# Mutations in a nanobody designed against UPF0235 protein COW52_07215

Target, the bacterial UPF0235 protein COW52_07215: MFEFISKEDERGVTLKVRVQPGASRDEIIGVVEGALRIRLTSPPVEGAANKRCIRFLSKKLRIAQSRISILRGERSREKILRVQGLTSGEVRDRLSI

Starting nanobody (VHH): DVQLVESGGGSVQAGGSLRLSCAASGRISSLGAMAWFRQAPGKEREFVVAIILRFGFPSYADSVKGRFTISVDNAKDTVYLQMNSLKPEDTAVYYCAASRLYNLSEGAFKYWGLGTQVTVSS

Backbone model:
């Protein structure tokens, strides 16, 4: 599977995300190896990256943080996220991917 | 519209090296990604390597890791593929491709060169 969106239905999309904590800036790197790769300024400490990830994507996607949840990988840099209320096209457009 | 021109192909014996070049007609700083694909006779086109240009972030196919290196010269709007330790199975037409998106999936690449032949003899 070469696509970072693993599921889409009428309520939203499920994303594969790979997080790099400890960066100098929050950044969308791009779609790499089937995952949305992002860099975050959070320390490389469990939990901190999760909060930063949700906040950053909320800002980039222009949706409330409550519409973004982690389905899998809370303790991993490779995460499966659920984004409610957007289509796959809207996600790609807002992230330029 | 982006035009891509490959060069540097040729014939070499197994174990040898070649360096491919891909010159873009515009500023590569306006592109999101560039890639090399290859196609051997009778086979489907396959991914070799791609790079997110802004960050210099590459992704290599397993079959070429450690032997091939992609590099970027922004001043010359050119991407290179250094191919070392070449094997007969590397024989193919090599294509340069580009995308305006930060996406290394094959479907994201909309601009393609005409290709350059690489032949590796045993």
């Amino acid at each position: 599977m070469f696509e970072f969106i693993s599921k889409e239905d009428e309520r939203g999309v499920t994303l594969k995300v790979r997080v790099q904590p400890g960066a100098s800036r929050d950044e969308i790197i791009g779609v790499v190896e089937g995952a949305l790769r992002i860099r975050l300024t959070s320390p490389p400490v469990e939990g901190a990256a999760n909060k930063r990830c949700i906040r950053f994507l909320s800002k980039k996607l222009r949706i409330a943080q409550s519409r973004i949840s982690i389905l899998r990988g809370e303790r991993s840099r490779e995460k499966i996220l659920r984004v409610q209320g957007l289509t796959s096209g809207e996600v790609r457009d807002r992230l330029s991917i | 519209d982006v035009q891509l021109v490959e060069s540097g192909g040729g014939s070499v014996q197994a174990g040898g090296s070649l360096r491919l070049s891909c010159a873009a007609s515009g500023r590569i700083s306006s592109l999101g990604a560039m890639a090399w694909f290859r196609q051997a006779p009778g086979k489907e086109r396959e991914f070799v390597v791609a790079i997110i240009l802004r960050f210099g972030f590459p992704s290599y196919a397993d079959s070429v890791k450690g032997r091939f290196t992609i590099s970027v010269d922004n001043a010359k709007d050119t991407v290179y593929l250094q191919m070392n330790s070449l094997k007969p199975e590397d024989t193919a037409v090599y294509y340069c491709a580009a995308s305006r998106l930060y996406n290394l999936s094959e479907g994201a690449f909309k601009y393609w060169g005409l290709g350059t032949q690489v032949t590796v003899s045993s």

Numbering is sequential along each chain, without an antibody scheme. Every structure and effect reported here comes from computational prediction, not from measurement.

The site centers on the target strand from E27 to V32, with neighboring R37 and the loop residues E33 and I97. In the nanobody's CDR2, F55 and F57 lie against this strand and S59 hydrogen-bonds to target E33. In CDR3, Y102 and L104 pair their backbones with target V31, while L101 and N103 reach target I97. Each mutant is made from the best design so far, called the reference, and compared with it. The starting nanobody is the first reference.

## 1. F55W/F57L/S59L

Computed binding goes down sharply with F55W/F57L/S59L. In the reference, these CDR2 positions cover target E27, I29, V32 and R37 and supply the hydrogen bond to E33. The mutant has no reliably modelled binding mode, so its contacts are unknown and the loss cannot be assigned to any one mutation.

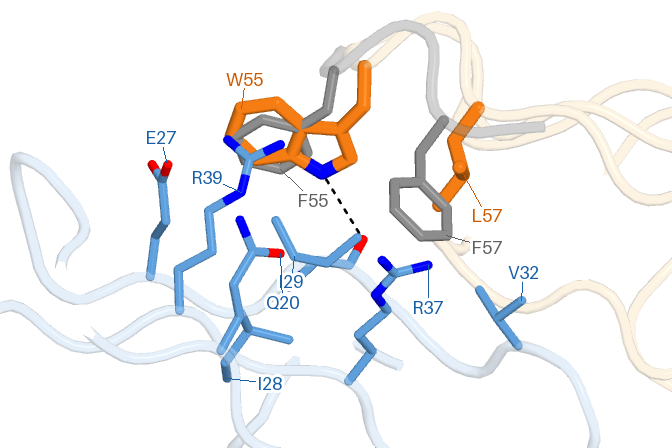
F55W and F57L near target E27, I29, V32 and R37, with old side chains in gray, new ones in orange and target residues in blue. Dashes in these pictures mark polar contacts in a single prediction; the discussion ignores those that don't recur across predictions.

## 2. L101F

L101F is predicted to be deleterious. Leucine at this CDR3 position rests against target I97, and phenylalanine does the same. The contacts do not explain the loss, although a rigid ring may fit this spot less well than a branched aliphatic chain.

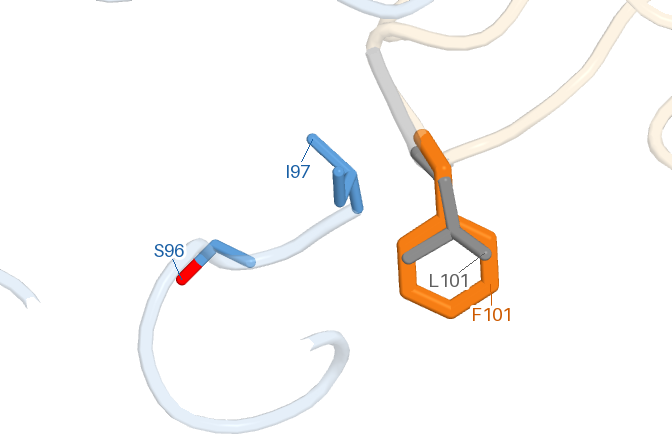
L101F with target S96 and I97.

## 3. S59N

S59N is predicted to be strongly deleterious. Serine donates a hydrogen bond to target E33, and an asparagine amide could in principle do so too, but the mutant cannot be placed on the target with confidence. The interaction may depend on the short reach of the serine hydroxyl.

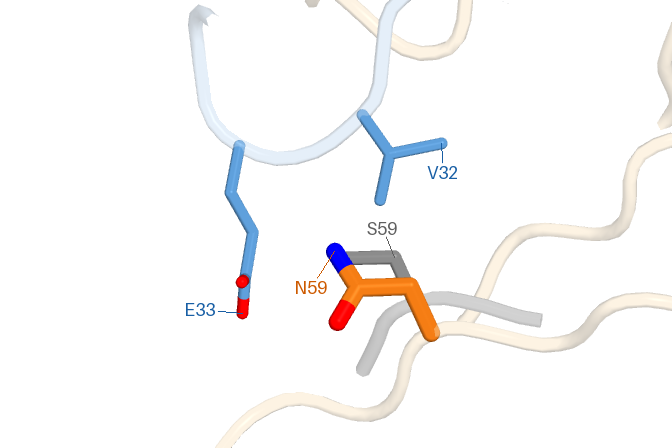
S59N with target V32 and E33.

## 4. S59E

With S59E, computed binding goes down. Glutamate lies against target E33 and hydrogen-bonds to its backbone, replacing the bond made by serine. A small hydroxyl seems to suit this acidic neighbor better than either larger polar group, though neither size nor charge explains why asparagine fares worse than glutamate.

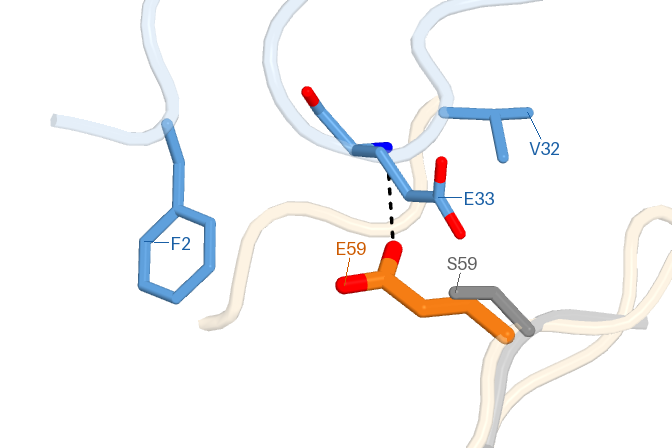
S59E with target F2, V32 and E33.

## 5. F57W

F57W produces a large drop in computed binding. The CDR2 phenylalanine sits on target I29, V32 and R37, a surface of branched hydrophobic groups and a long arginine side chain that suits a flat ring. With tryptophan, no dependable complex is predicted, which suggests that the larger indole does not fit there.

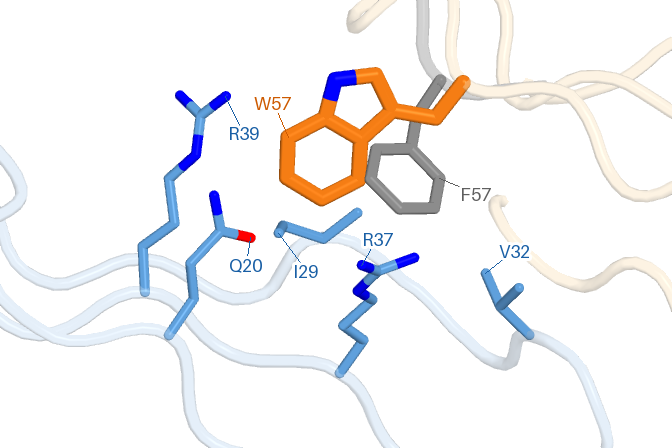
F57W with target I29, V32, R37 and R39.

## 6. S105G

The prediction for S105G is deleterious. This CDR3 serine only grazes target E3 and V31, and glycine makes similarly faint contact with target F2. Nearby, nanobody N103 loses its hydrogen bond to the backbone of target I97. Glycine may loosen the loop, which would explain why a peripheral residue matters.

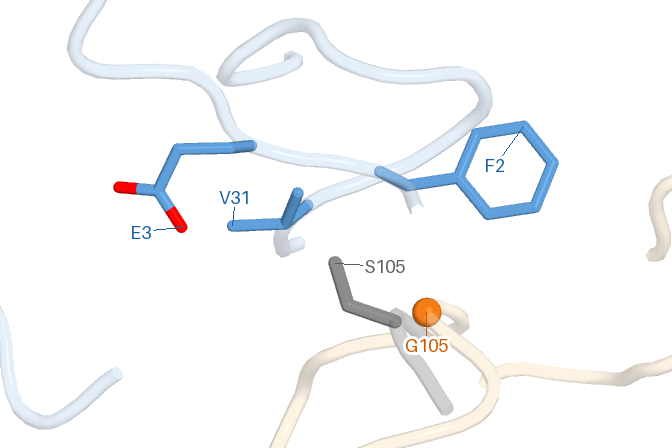
S105G with target F2, E3 and V31.

## 7. F57Y

Computed binding goes down with F57Y. Tyrosine keeps the ring contacts with target I29, V32 and R37 and adds a hydrogen bond to R37, while nanobody S105 gains one to target E3. These gains leave the decline unexplained. One possibility is that the cost of removing water from the hydroxyl offsets its new bond.

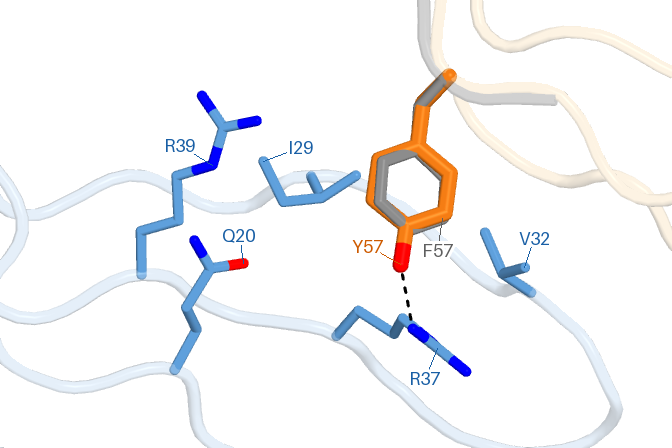
F57Y with target I29, V32, R37 and R39.

## 8. I52F/N103R/L104Y

I52F/N103R/L104Y is predicted to be highly deleterious. In the reference, I52 of CDR2 lightly brushes target I29, G30 and V32. In CDR3, N103 contacts target V31 and the I97 backbone, and L104 pairs with V31 while resting on V32. All three replacements are bulkier and may crowd the strand, but the mutant's placement is uncertain and their effects cannot be separated.

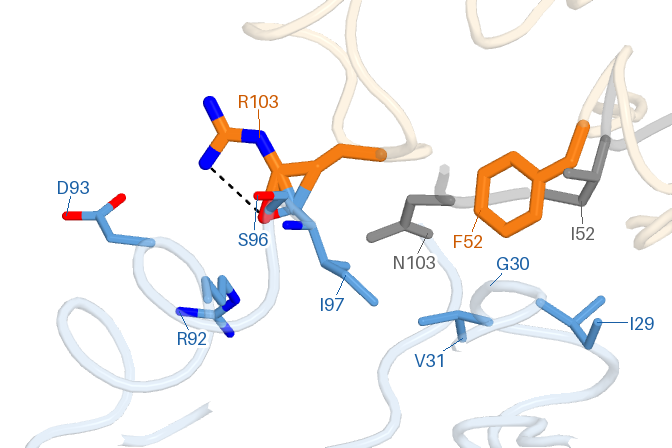
N103R and I52F with target I29, G30, V31 and I97.

## 9. F55R/F57E/N103M

Computed binding falls steeply for F55R/F57E/N103M, which yields no trustworthy model of the complex. Charged groups replace both rings that cover target I29, and methionine removes the amide of N103, the residue that bonds to the target I97 backbone. Either kind of change could contribute, and this mutant does not distinguish them.

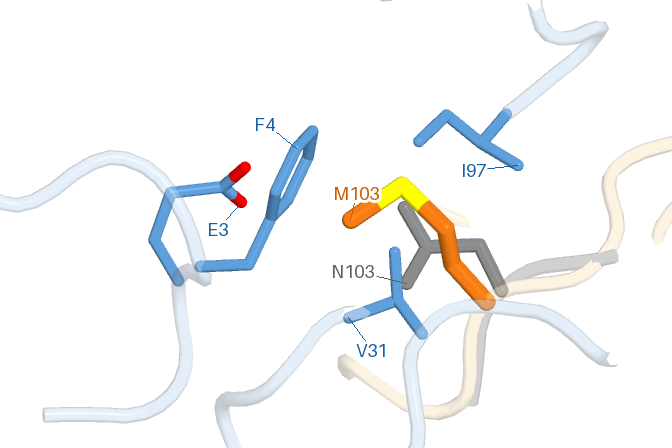
N103M, with the mutant laid onto the reference pose, near target E3, F4, V31 and I97.

## 10. F55K

F55K is predicted to be deleterious. Like phenylalanine, lysine lies along target E27 and I29. It also forms a salt bridge with E27, but brings its positive charge close to target R25. Repulsion may cancel the benefit of the bridge, and a thin, flexible chain probably covers this surface less well than a ring.

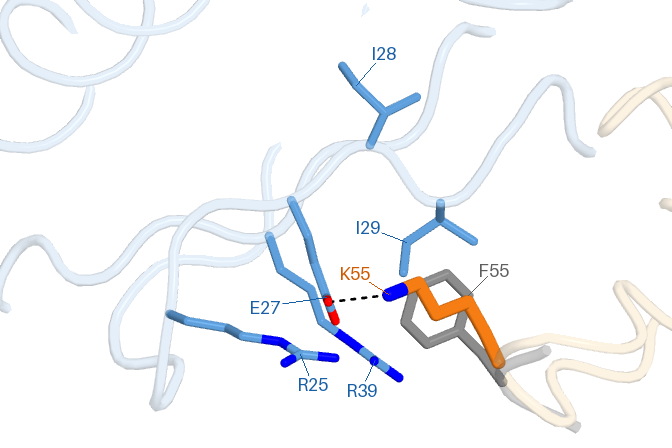
F55K with target R25, E27, I29 and R39.

## 11. Y102R

Computed binding goes up with Y102R. Tyrosine at this CDR3 position contributes through backbone pairing with target V31. Arginine preserves that pairing and also hydrogen-bonds to the backbone of target I28 and I29, while nanobody I52 settles against target V32. The gain plausibly comes from the long side chain delivering guanidinium donors to exposed carbonyls on the strand. This mutant becomes the reference.

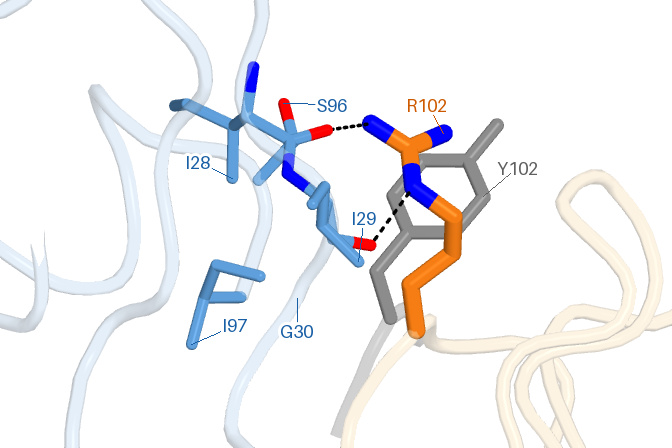
Y102R with target I28, I29, G30 and I97.

## 12. N103S

In the Y102R background, N103S is predicted to be deleterious. Serine still touches target V31, as asparagine does, and nanobody S105 gains a hydrogen bond to target E3. However, nanobody I52 loses contact with target V32, R54 loses a salt bridge with target E27, and R102 no longer bonds to the target I29 backbone. These scattered losses suggest that asparagine helps seat the whole nanobody.

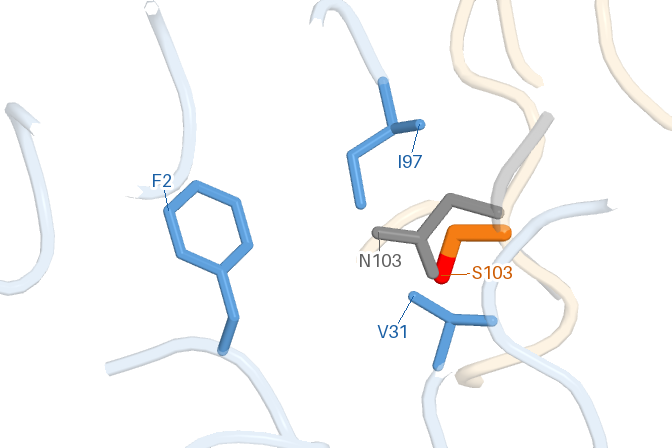
N103S with target F2, V31 and I97.

## 13. S105T/E106P/A108R

S105T/E106P/A108R is predicted to be beneficial. All three mutations lie in CDR3. Threonine makes firm contact with target E3, which serine only skims, and R108 forms a salt bridge with E3, where alanine has no lasting target contact. Position 106 has no persistent contact before or after, though proline may stiffen the loop and removes a negative charge. Better engagement of E3 is a reasonable explanation, but no mutation is tested alone. The three are carried forward with Y102R as the new reference.

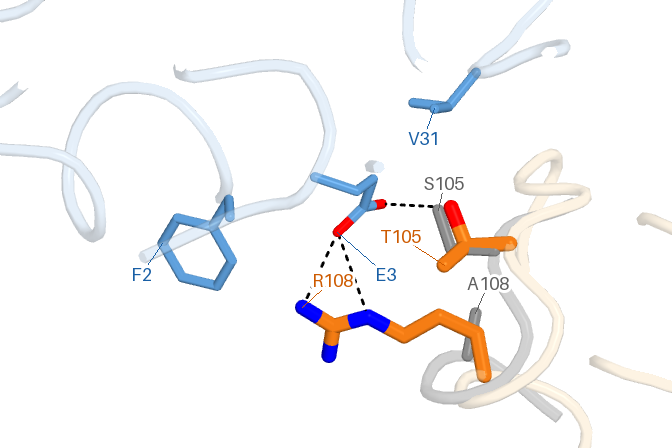
S105T and A108R with target F2, E3 and V31.

## 14. F55I

F55I makes computed binding go down. Isoleucine retains the contact with target I29 but not the one with E27, and nanobody R102 loses its hydrogen bond to the I29 backbone. Together with F55K, this suggests that hydrophobicity or reach alone is insufficient, and that the phenyl ring is valuable because it offers both.

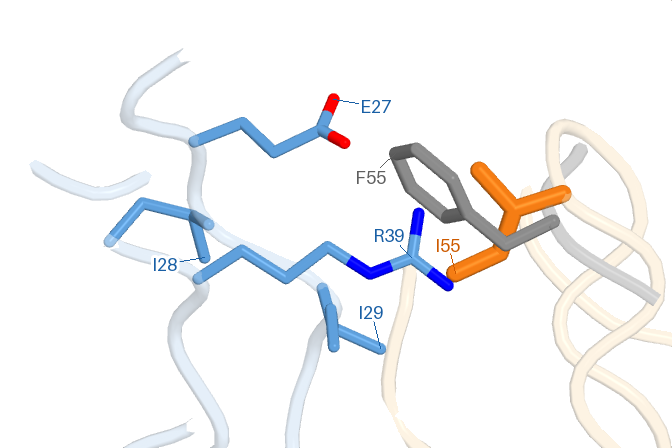
F55I with target E27, I28, I29 and R39.

## 15. R102G

A large loss of computed binding follows R102G. In the reference, arginine lies against target I29, bonds to the backbone of I28 and I29, and pairs its own backbone with V31. The mutant gives no credible bound structure. Glycine could still pair through its backbone, so the missing side chain or the added flexibility is the likely cause.

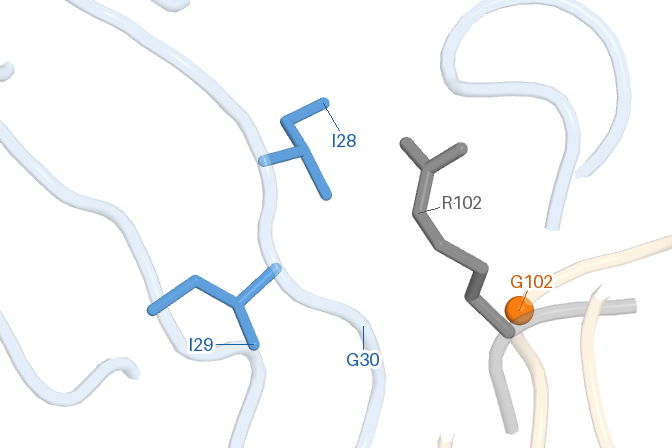
R102G with target I28, I29 and G30.

## 16. F57Y

Retested on the reference carrying the four CDR3 mutations, F57Y is predicted to be neutral. Tyrosine again keeps the contacts with target I29, V32 and R37 and adds a hydrogen bond to R37. The contacts do not show why it is tolerated better than in mutant 7, but the hydroxyl brings no predicted gain in either background. F57 is retained.

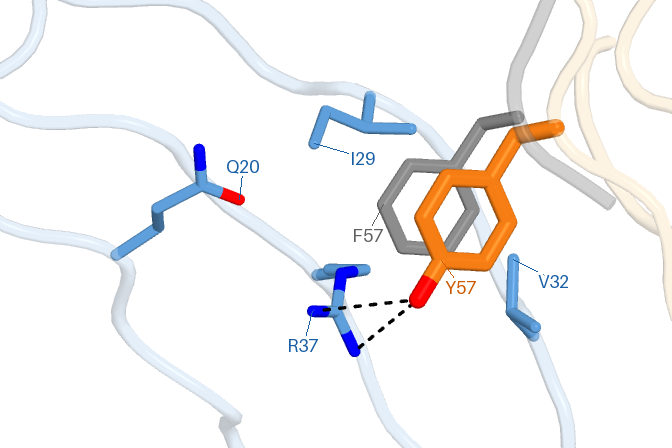
F57Y with target Q20, I29, V32 and R37.

## Final design

The best design overall carries Y102R/S105T/E106P/A108R. Its computed binding is far above that of the starting nanobody, and its interface is modelled with confidence.

Final sequence: DVQLVESGGGSVQAGGSLRLSCAASGRISSLGAMAWFRQAPGKEREFVVAIILRFGFPSYADSVKGRFTISVDNAKDTVYLQMNSLKPEDTAVYYCAASRLRNLTPGRFKYWGLGTQVTVSS

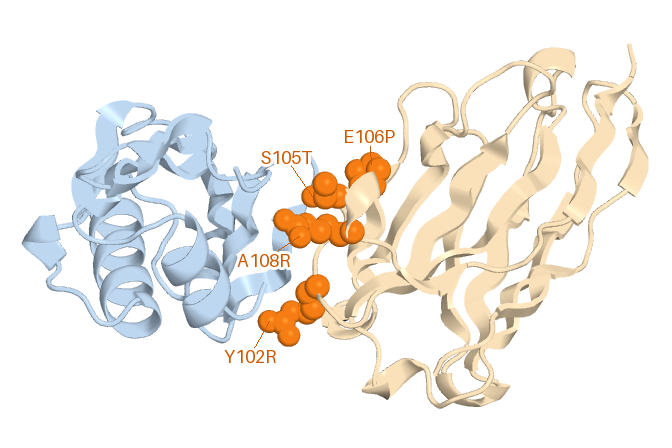
The final complex, with the target in pale blue, the nanobody in pale orange and side chains that differ from the start as orange spheres.

## What the predictions favor at this site

The predictions favor a binder that combines backbone hydrogen bonds to the target's E27–V32 strand with hydrophobic cover of I29 and V32. In CDR3, positions 102 and 104 pair with target V31, and arginine at 102 extends the bonding to the I28 and I29 backbone. Leucine at 104 rests on target V32. Asparagine is preferred to serine at 103, between target V31 and I97, and leucine to phenylalanine at 101. Threonine at 105 and arginine at 108 engage target E3, although they are supported only as a set with P106.

In CDR2, the predictions favor phenylalanine at both 55 and 57, spanning target E27, I29, V32 and R37, and a small serine at 59 facing target E33. I52 adds cover of target V32, and R54 forms a salt bridge with target E27 despite lying near R25.

The predictions disfavor glycine at 102 or 105, lysine or isoleucine at 55, tryptophan at 57, and asparagine or glutamate at 59. Tyrosine at 57 is neutral at best. An added hydrogen bond or salt bridge does not by itself raise computed binding, and the gains seen here come from extending CDR3 contacts while leaving the CDR2 rings and the backbone pairing intact.